The target is a bacterial DUF3291 domain-containing protein, and the binder is a 68-residue minibinder.

Target sequence: MTTSPTPWQLAQVNIAELKVPISHPDVQDFVDGLAPINAQAEASSGFVWRLQDEAGDATQIAYDPNPLLIVNLSVWESADALKAFTYSPEHLAYVRRRREWFSRLAAPHFCMWWIPADHRPTPAEARQRLHLLKTHGPSAAAFTFSTLYSPEMPSAASSHT

Starting binder: PLSPEERKERSLERRFEDLKEFLEWLFEGDPQFEGLSDEEKYQRILDFLEENFLDPEERRVFRKMRRQ

Here is the predicted structure of the unmutated complex.
Amino acid sequence: MTTSPTPWQLAQVNIAELKVPISHPDVQDFVDGLAPINAQAEASSGFVWRLQDEAGDATQIAYDPNPLLIVNLSVWESADALKAFTYSPEHLAYVRRRREWFSRLAAPHFCMWWIPADHRPTPAEARQRLHLLKTHGPSAAAFTFSTLYSPEMPSAASSHT
Amino acid sequence: PLSPEERKERSLERRFEDLKEFLEWLFEGDPQFEGLSDEEKYQRILDFLEENFLDPEERRVFRKMRRQ
Repeated sequence: MTTSPTPWQLAQVNIAELKVPISHPDVQDFVDGLAPINAQAEASSGFVWRLQDEAGDATQIAYDPNPLLIVNLSVWESADALKAFTYSPEHLAYVRRRREWFSRLAAPHFCMWWIPADHRPTPAEARQRLHLLKTHGPSAAAFTFSTLYSPEMPSAASSHT
Repeated sequence: PLSPEERKERSLERRFEDLKEFLEWLFEGDPQFEGLSDEEKYQRILDFLEENFLDPEERRVFRKMRRQ
């Protein structure tokens, strides 16, 4: 009766602010890298889902009134699965060039939270989770690799004794 | 030419630098680092890298390099 798969999966968001509009030649290498990186994520063990439009990426999906802010939003089976993808040599090479394309952000741009397996997070949900991380620091509702939380979530009323 | 051991060490050094830059990216703007000195932030990044991103062999090499 209790042999069902775990009901929890890990949502992950990161945002980035382009230095120039996405159509500008200075960010063409970033744009050209999206399909290969997304394909690698999809092929990674433990990948579940990623936010994308009909073109196959999220660059045209609104996250913020600032059109330079772009969102990456995905779901993974575990923190280890996500970590393995983010550590991959191809992804690291991409991160190495980030200052060519993106401005430095003064606020958190990356967070994770557990979701029910049949839930798919939205940009609005991700914005709320980043806001929680910024204002309250890491918690079971919004965290980073600095402090991992388990998917077990006690009732808020029962956790205060 | 470099010995096999020296070649392996150089390869790991490049990987450690890439991971360090990745973690600097990952934790950019993270409020947990507010109020820390640059040295404190640096050491916390290295501790995190050592504890979470390295297998046992890589960790031993990394610890050796940190002491230098």

The site combines a helical stretch of the target, from K83 to R99, with loops around R104 to H109 and T144 to S146. It offers nonpolar surfaces such as Y87, L92, V95, F110 and F145 alongside the positive charges of R96, R98, R99 and R104. The binder meets it with its first two helices and the loops that follow them.

All structures and outcomes here come from a prediction model, with a computed score rather than an experiment judging each design. Every round makes swaps in the reference, the best design so far, and compares the result with it. Swapped positions always belong to the binder.

Round 1 tries D18W/E28Q, and predicted affinity decreases. In the starting binder, D18 forms a salt bridge with target R96 and E28 forms one with R99. The tryptophan lies against target P89, L92 and R96, and the glutamine hydrogen bonds to the L105 backbone, but neither carries a charge. The added packing apparently does not repay the loss of two ion pairs.

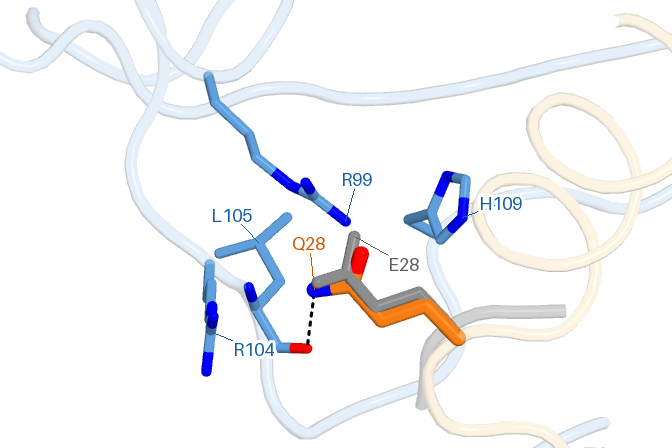
E28Q near target R99, R104, L105 and H109, with the old side chain in gray, the new one in orange and target residues in blue. In every panel, a dashed line is a polar contact in that particular model; a bond that most other predictions lack is treated as absent in the text.

With D18N/E28F in round 2, the design is expected to be a much weaker binder. The same two acids go, now for a small amide and an aromatic ring. The model cannot place this variant reliably, so its contacts are unknown, though neither replacement could form the original salt bridges.

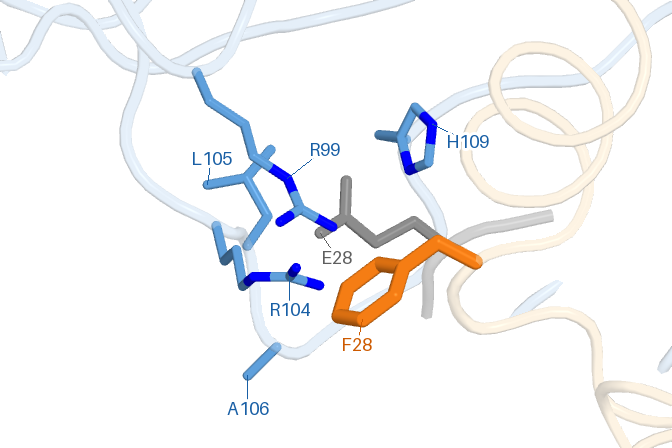
E28F with target R99, R104, L105, A106 and H109.

Round 3, E28D/G29A, leaves predicted affinity essentially unchanged. The shorter D28 gives up the salt bridge to target R99 and only grazes H109. Next door, A29 rests on target A107, where glycine made only faint contact. Small losses and gains may cancel, and the starting design remains the reference.

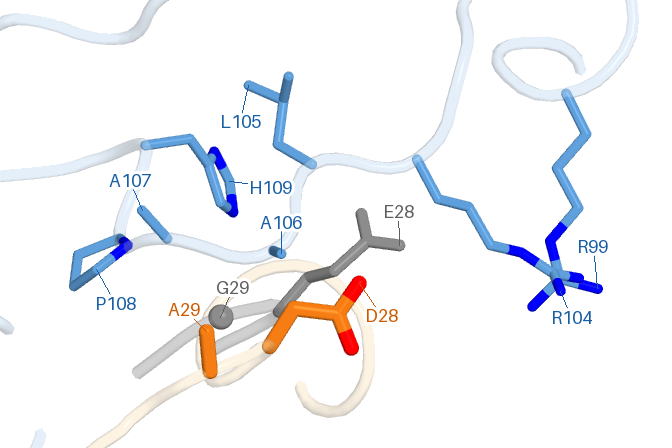
E28D/G29A beside target R99, R104 to P108, and H109.

E21Q/F22Y, in round 4, is superior by the score. F22 sat against target T86 and L92; tyrosine keeps both contacts, adds Y87 and hydrogen bonds to T86. Its hydroxyl plausibly suits a spot where polar and nonpolar groups meet. Q21 surrenders the glutamate's salt bridge to target R98, although binder E28 now pairs with both R98 and R99. The two swaps cannot be credited separately, and both enter the new reference.

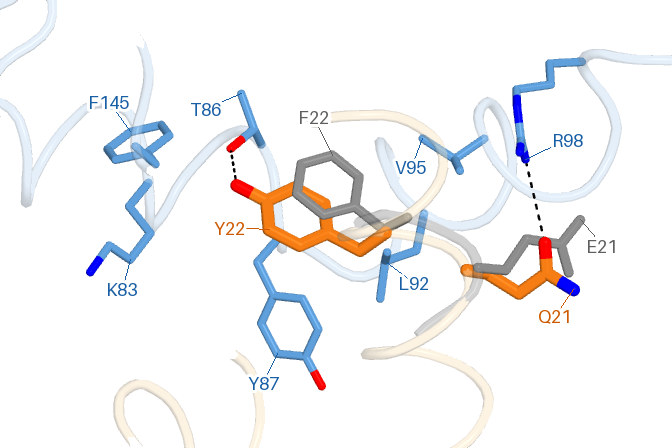
E21Q/F22Y with target T86, Y87, L92, V95 and R98.

Round 5 introduces Y22L/W25D, and predicted affinity decreases sharply. W25 spread across target T86, H91, V95, R98, H109 and F110. Aspartate forms salt bridges with R98 and R99 but covers little of that surface, and binder E28 loses those same arginines, turning to R104. L22 also cannot hydrogen bond to target T86. The new ion pairs seem a poor trade for two aromatic rings.

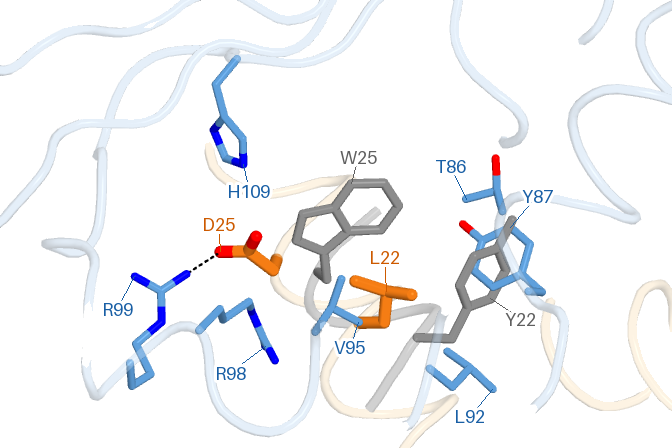
Y22L/W25D with target T86, Y87, L92, R98, R99 and H109.

In round 6, D18E/E28I is far inferior by the score, and no dependable binding arrangement emerges. Position 18 keeps its charge on a longer side chain, whereas isoleucine cannot reproduce the salt bridges from E28 to target R98 and R99. That makes position 28 the likelier culprit, without clearing position 18.

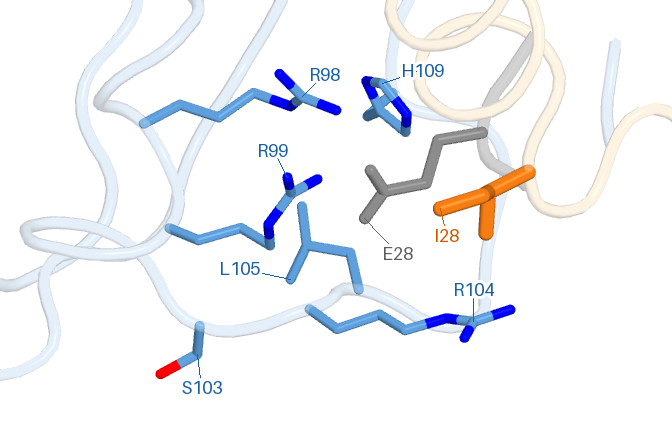
E28I among target R98, R99, R104, L105 and H109.

The round 7 variant, Y22H/E28Q, is expected to be a much weaker binder. H22 lies against target Y87, L92 and V95 but lacks the hydrogen bond to T86. The neutral Q28 merely brushes the loop around target R104, with no salt bridge. Binder W25 also loses target T86, H91 and V95, so the disturbance extends beyond the swapped residues.

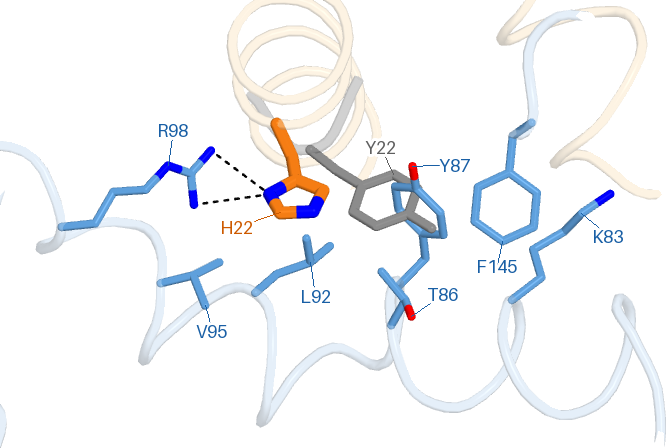
Y22H with target T86, Y87, L92, V95 and R98.

Round 8 tests Y22H/E28D, and predicted affinity decreases. H22 hydrogen bonds to target R98, D28 forms a salt bridge with R104, and binder W25 sheds the same contacts as before. This variant differs from the previous one only at position 28 and falls less far, which suggests that a negative charge there is worth having among the target's arginines.

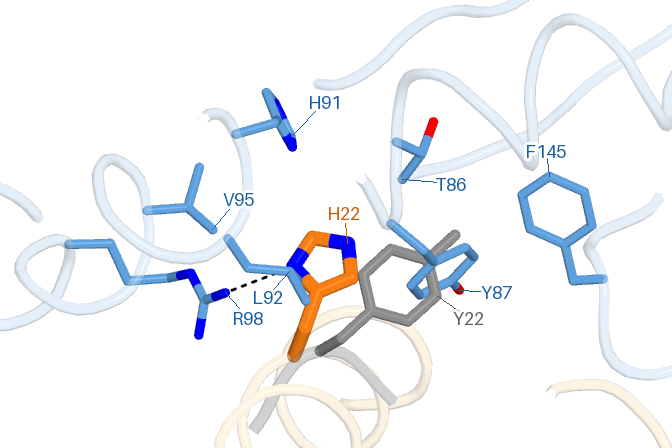
Y22H with target T86, Y87, H91, L92, V95 and R98.

R15F/P31F, in round 9, is far inferior by the score. F15 leans on target Y87 and L92, where arginine had only a slight contact with Y87. F31 leaves the proline's place against target P108 and L133 for G137 and P138, and binder W25 again loses T86, H91 and V95. Proline restricts the backbone, so removing it may unsettle the binder's loop, though either swap could be responsible.

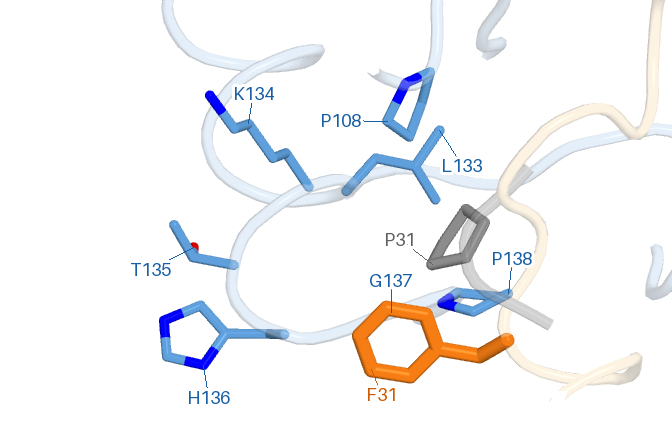
P31F with target P108, L133, K134, G137 and P138.

For L26F/G29L in round 10, predicted affinity decreases steeply. L26 already lay against target F110 and F145, and G29 sat close to the loop from L105 to P108. Both replacements are larger, so crowding is a reasonable guess, but the modelled complex is too uncertain to show it.

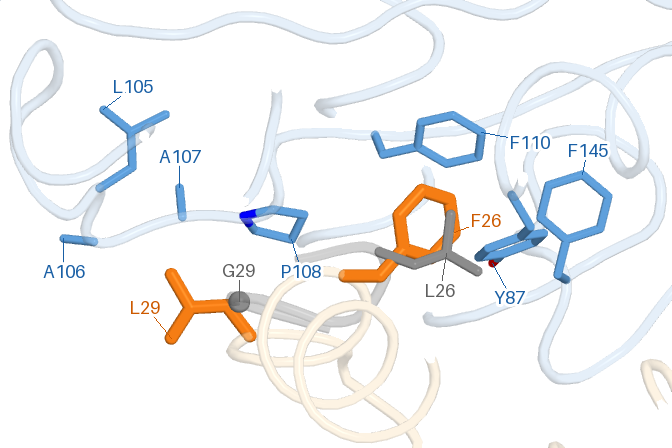
L26F/G29L with target L105 to P108, F110 and F145.

Round 11 brings L26G/F48L, which is expected to be a much stronger binder. G26 gives up the leucine's packing on target F110 and F145, while L48 contacts S146 instead of F145. Elsewhere, binder R15 now lies along target Y87 and P89 and hydrogen bonds to the Y87 backbone. Y22 loses its hydrogen bond to target T86 and sits against T86, H91 and V95.

Glycine usually destabilizes a helix, and the local contacts alone do not explain the gain. Less bulk may let the binder settle differently against the target. Both swaps are carried forward, and this design becomes the reference.

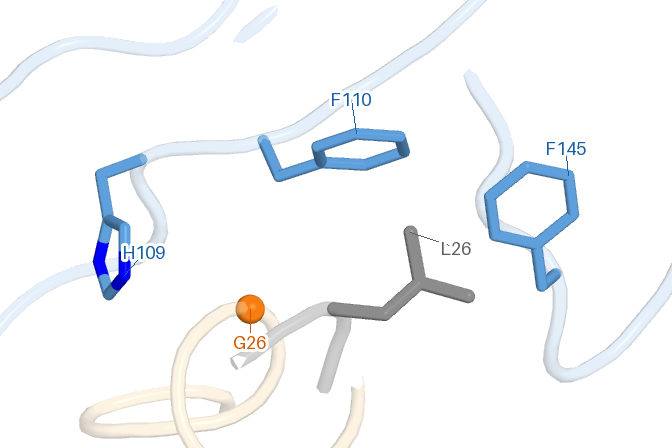
L26G near target H109, F110 and F145.

In round 12, R15K/E28K is far inferior by the score, with no trustworthy placement. In the reference, E28 bridges target R99 and R104, so lysine would set a positive charge between two others. K15 keeps its charge but lacks the flat, hydrogen-bonding head of arginine that may suit target Y87.

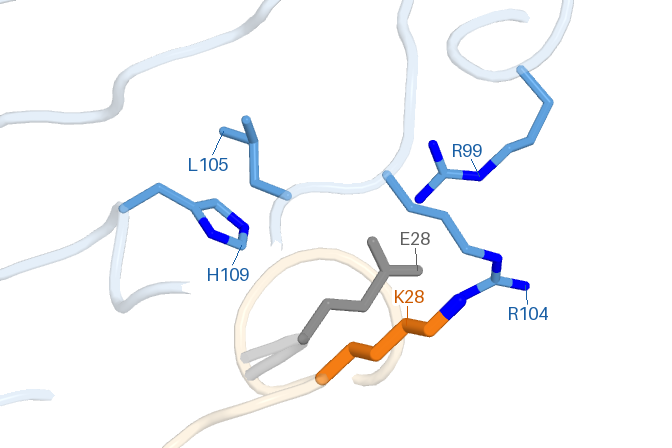
E28K laid onto the earlier design's pose, with target R99, R104, L105 and H109.

Predicted affinity also decreases greatly with R15M/E28D in round 13, and the binder's position is again unresolved. Methionine cannot donate the side-chain hydrogen bond to the target's Y87 backbone, and aspartate has less reach toward R99 and R104. E28D was tolerated in round 3, which casts suspicion on R15M, but that was in a different reference.

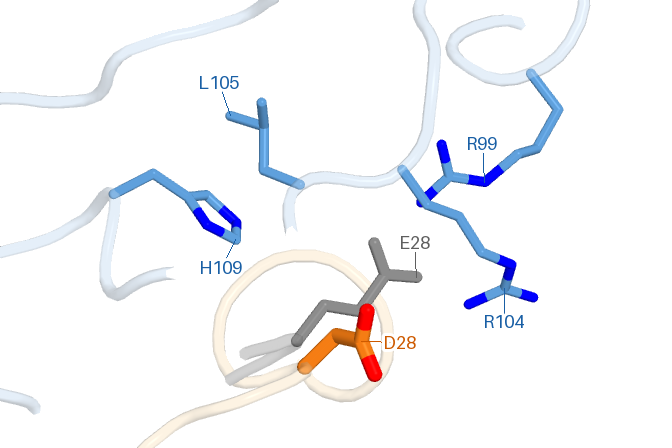
E28D laid onto the earlier design's pose, with target R99, R104, L105 and H109.

Round 14, R15S/G26L, is expected to be a much weaker binder. Serine scarcely reaches target Y87. The restored L26 regains F110 and F145, the binder shifts, and Y22 recovers its hydrogen bond to target T86. Those recovered contacts do not rescue the design, although the cost of the bulkier residue 26 cannot be separated from that of losing R15.

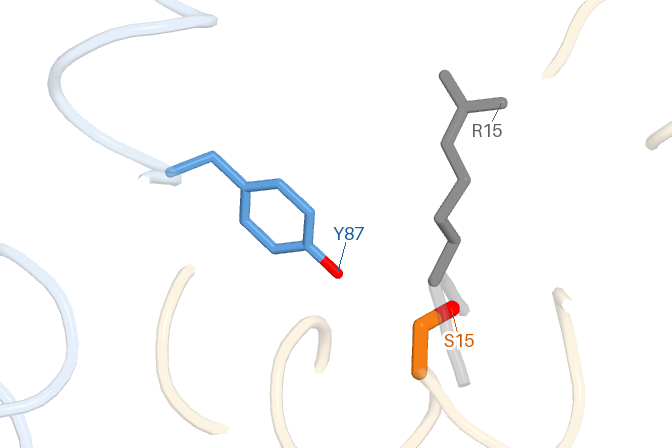
R15S beside target Y87, with the old binder laid onto the new pose.

With R15Y/Y22K in round 15, predicted affinity decreases heavily. The model offers no credible complex to inspect. The swaps remove the arginine that bonded to the target's Y87 backbone and replace the ring against T86, H91 and V95 with a charged chain, probably a poor match for an uncharged patch near R98.

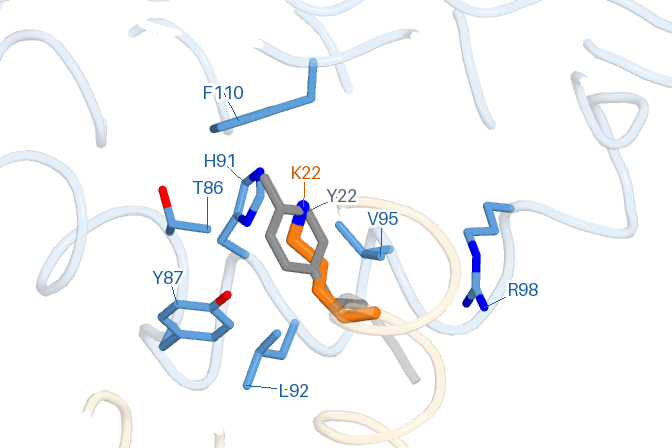
Y22K with target T86, Y87, H91, L92, V95 and R98.

L23I/L54F, in round 16, is far inferior by the score and cannot be positioned with any certainty. L23 had only a glancing contact with target F145, and L54 rested on Y87. These contacts do little to explain so large a fall from conservative swaps. Branching close to the helix backbone or extra bulk beside Y87 might disturb the fit.

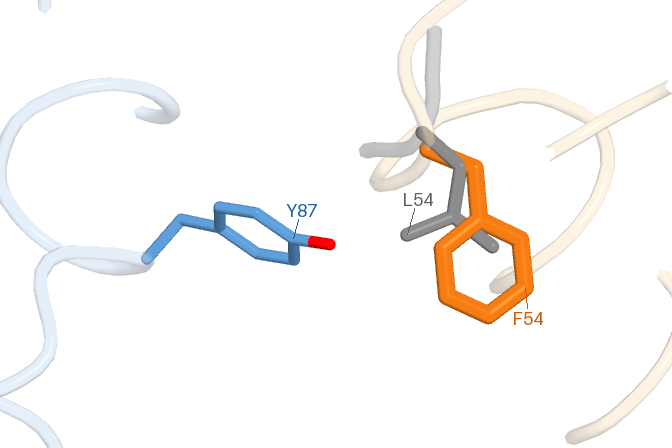
L54F next to target Y87.

Round 17 makes W25D/R44S, and the design is expected to be a much weaker binder, with no reliable structure for the complex. R44 was only just in reach of target S146, whereas W25 lay against V95 and R98. Together with round 5, this suggests that a small acid cannot stand in for the tryptophan, though W25D is paired with another swap both times.

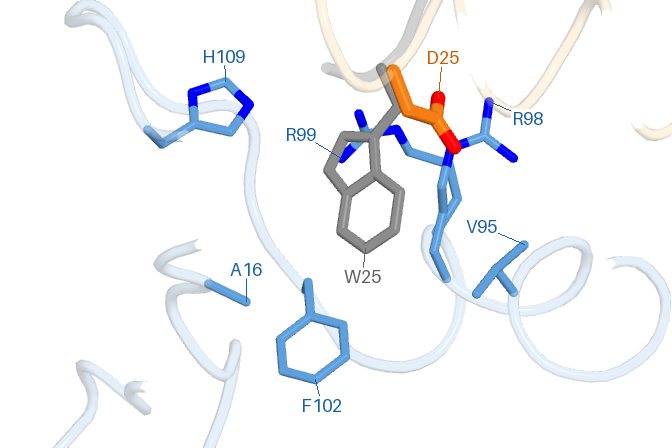
W25D laid onto the earlier design's pose, with target V95, R98, R99, F102 and H109.

Under Y22S/W25Y in round 18, predicted affinity decreases substantially. Y25 preserves the contacts with target V95 and R98 and the backbone hydrogen bond to H109. S22, however, touches Y87 in place of T86, H91 and V95, and binder R15 loses its hold on target Y87 and P89. Shrinking these two side chains may undo the seating of the first helix.

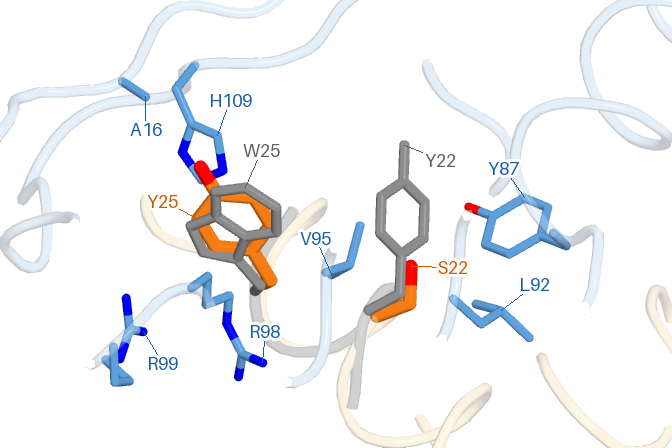
Y22S/W25Y with target Y87, L92, V95, R98 and H109.

Round 19, E17D/G29A, is about level with the reference by the score. Neither acid at position 17 makes a lasting contact with the target. A29 settles against target A106 and A107, while binder F27 loses T144 and E28 loses its backbone hydrogen bond to H109. As in round 3, a methyl group at position 29 seems tolerated without clear benefit, and neither swap is kept.

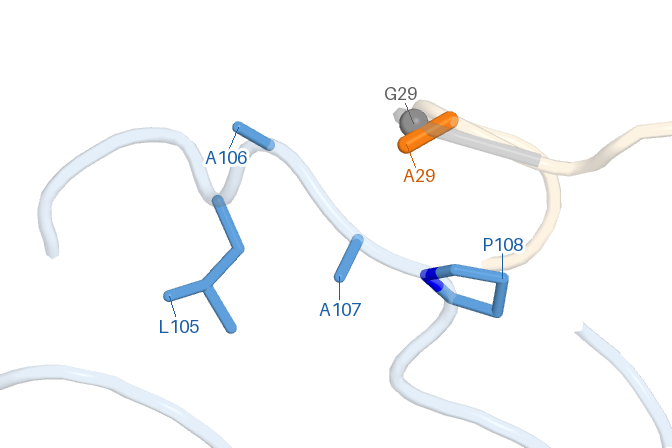
G29A against target L105, A106, A107 and P108.

The best design overall is the one from round 11, carrying E21Q/F22Y/L26G/F48L. It has a confidently modelled interface and is expected to be a much stronger binder than the starting design.

Final binder: PLSPEERKERSLERRFEDLKQYLEWGFEGDPQFEGLSDEEKYQRILDLLEENFLDPEERRVFRKMRRQ

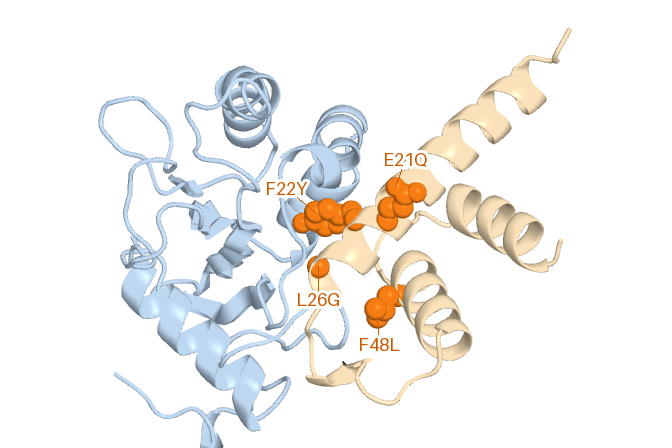
The whole final complex, with the target in pale blue, the binder in pale orange and side chains that differ from the start as orange spheres.

For this target, the predictions favor a first helix with aromatic side chains at its center: tyrosine at binder position 22 against target T86, H91 and V95, and tryptophan at 25 against V95 and R98. Acids flank them, with D18 facing target R96 and E28 bridging R99 and R104. Arginine is preferred at binder position 15, where it reaches the target's Y87 backbone. Binder P31, N52, F53, L54 and E58 extend the interface over target P108, K83 and Y87.

The predictions also favor less bulk near target F110 and F145, with glycine at binder position 26 accompanied by leucine at 48. Position 29 appears to accept glycine or alanine, and 21 can do without a charge when paired with Y22. Since every round changes two residues, these preferences are inferences from combinations. The changes to avoid are a neutral or positive side chain at 28, smaller replacements for the rings at 22 and 25, loss of R15, and added bulk at 26 and 29.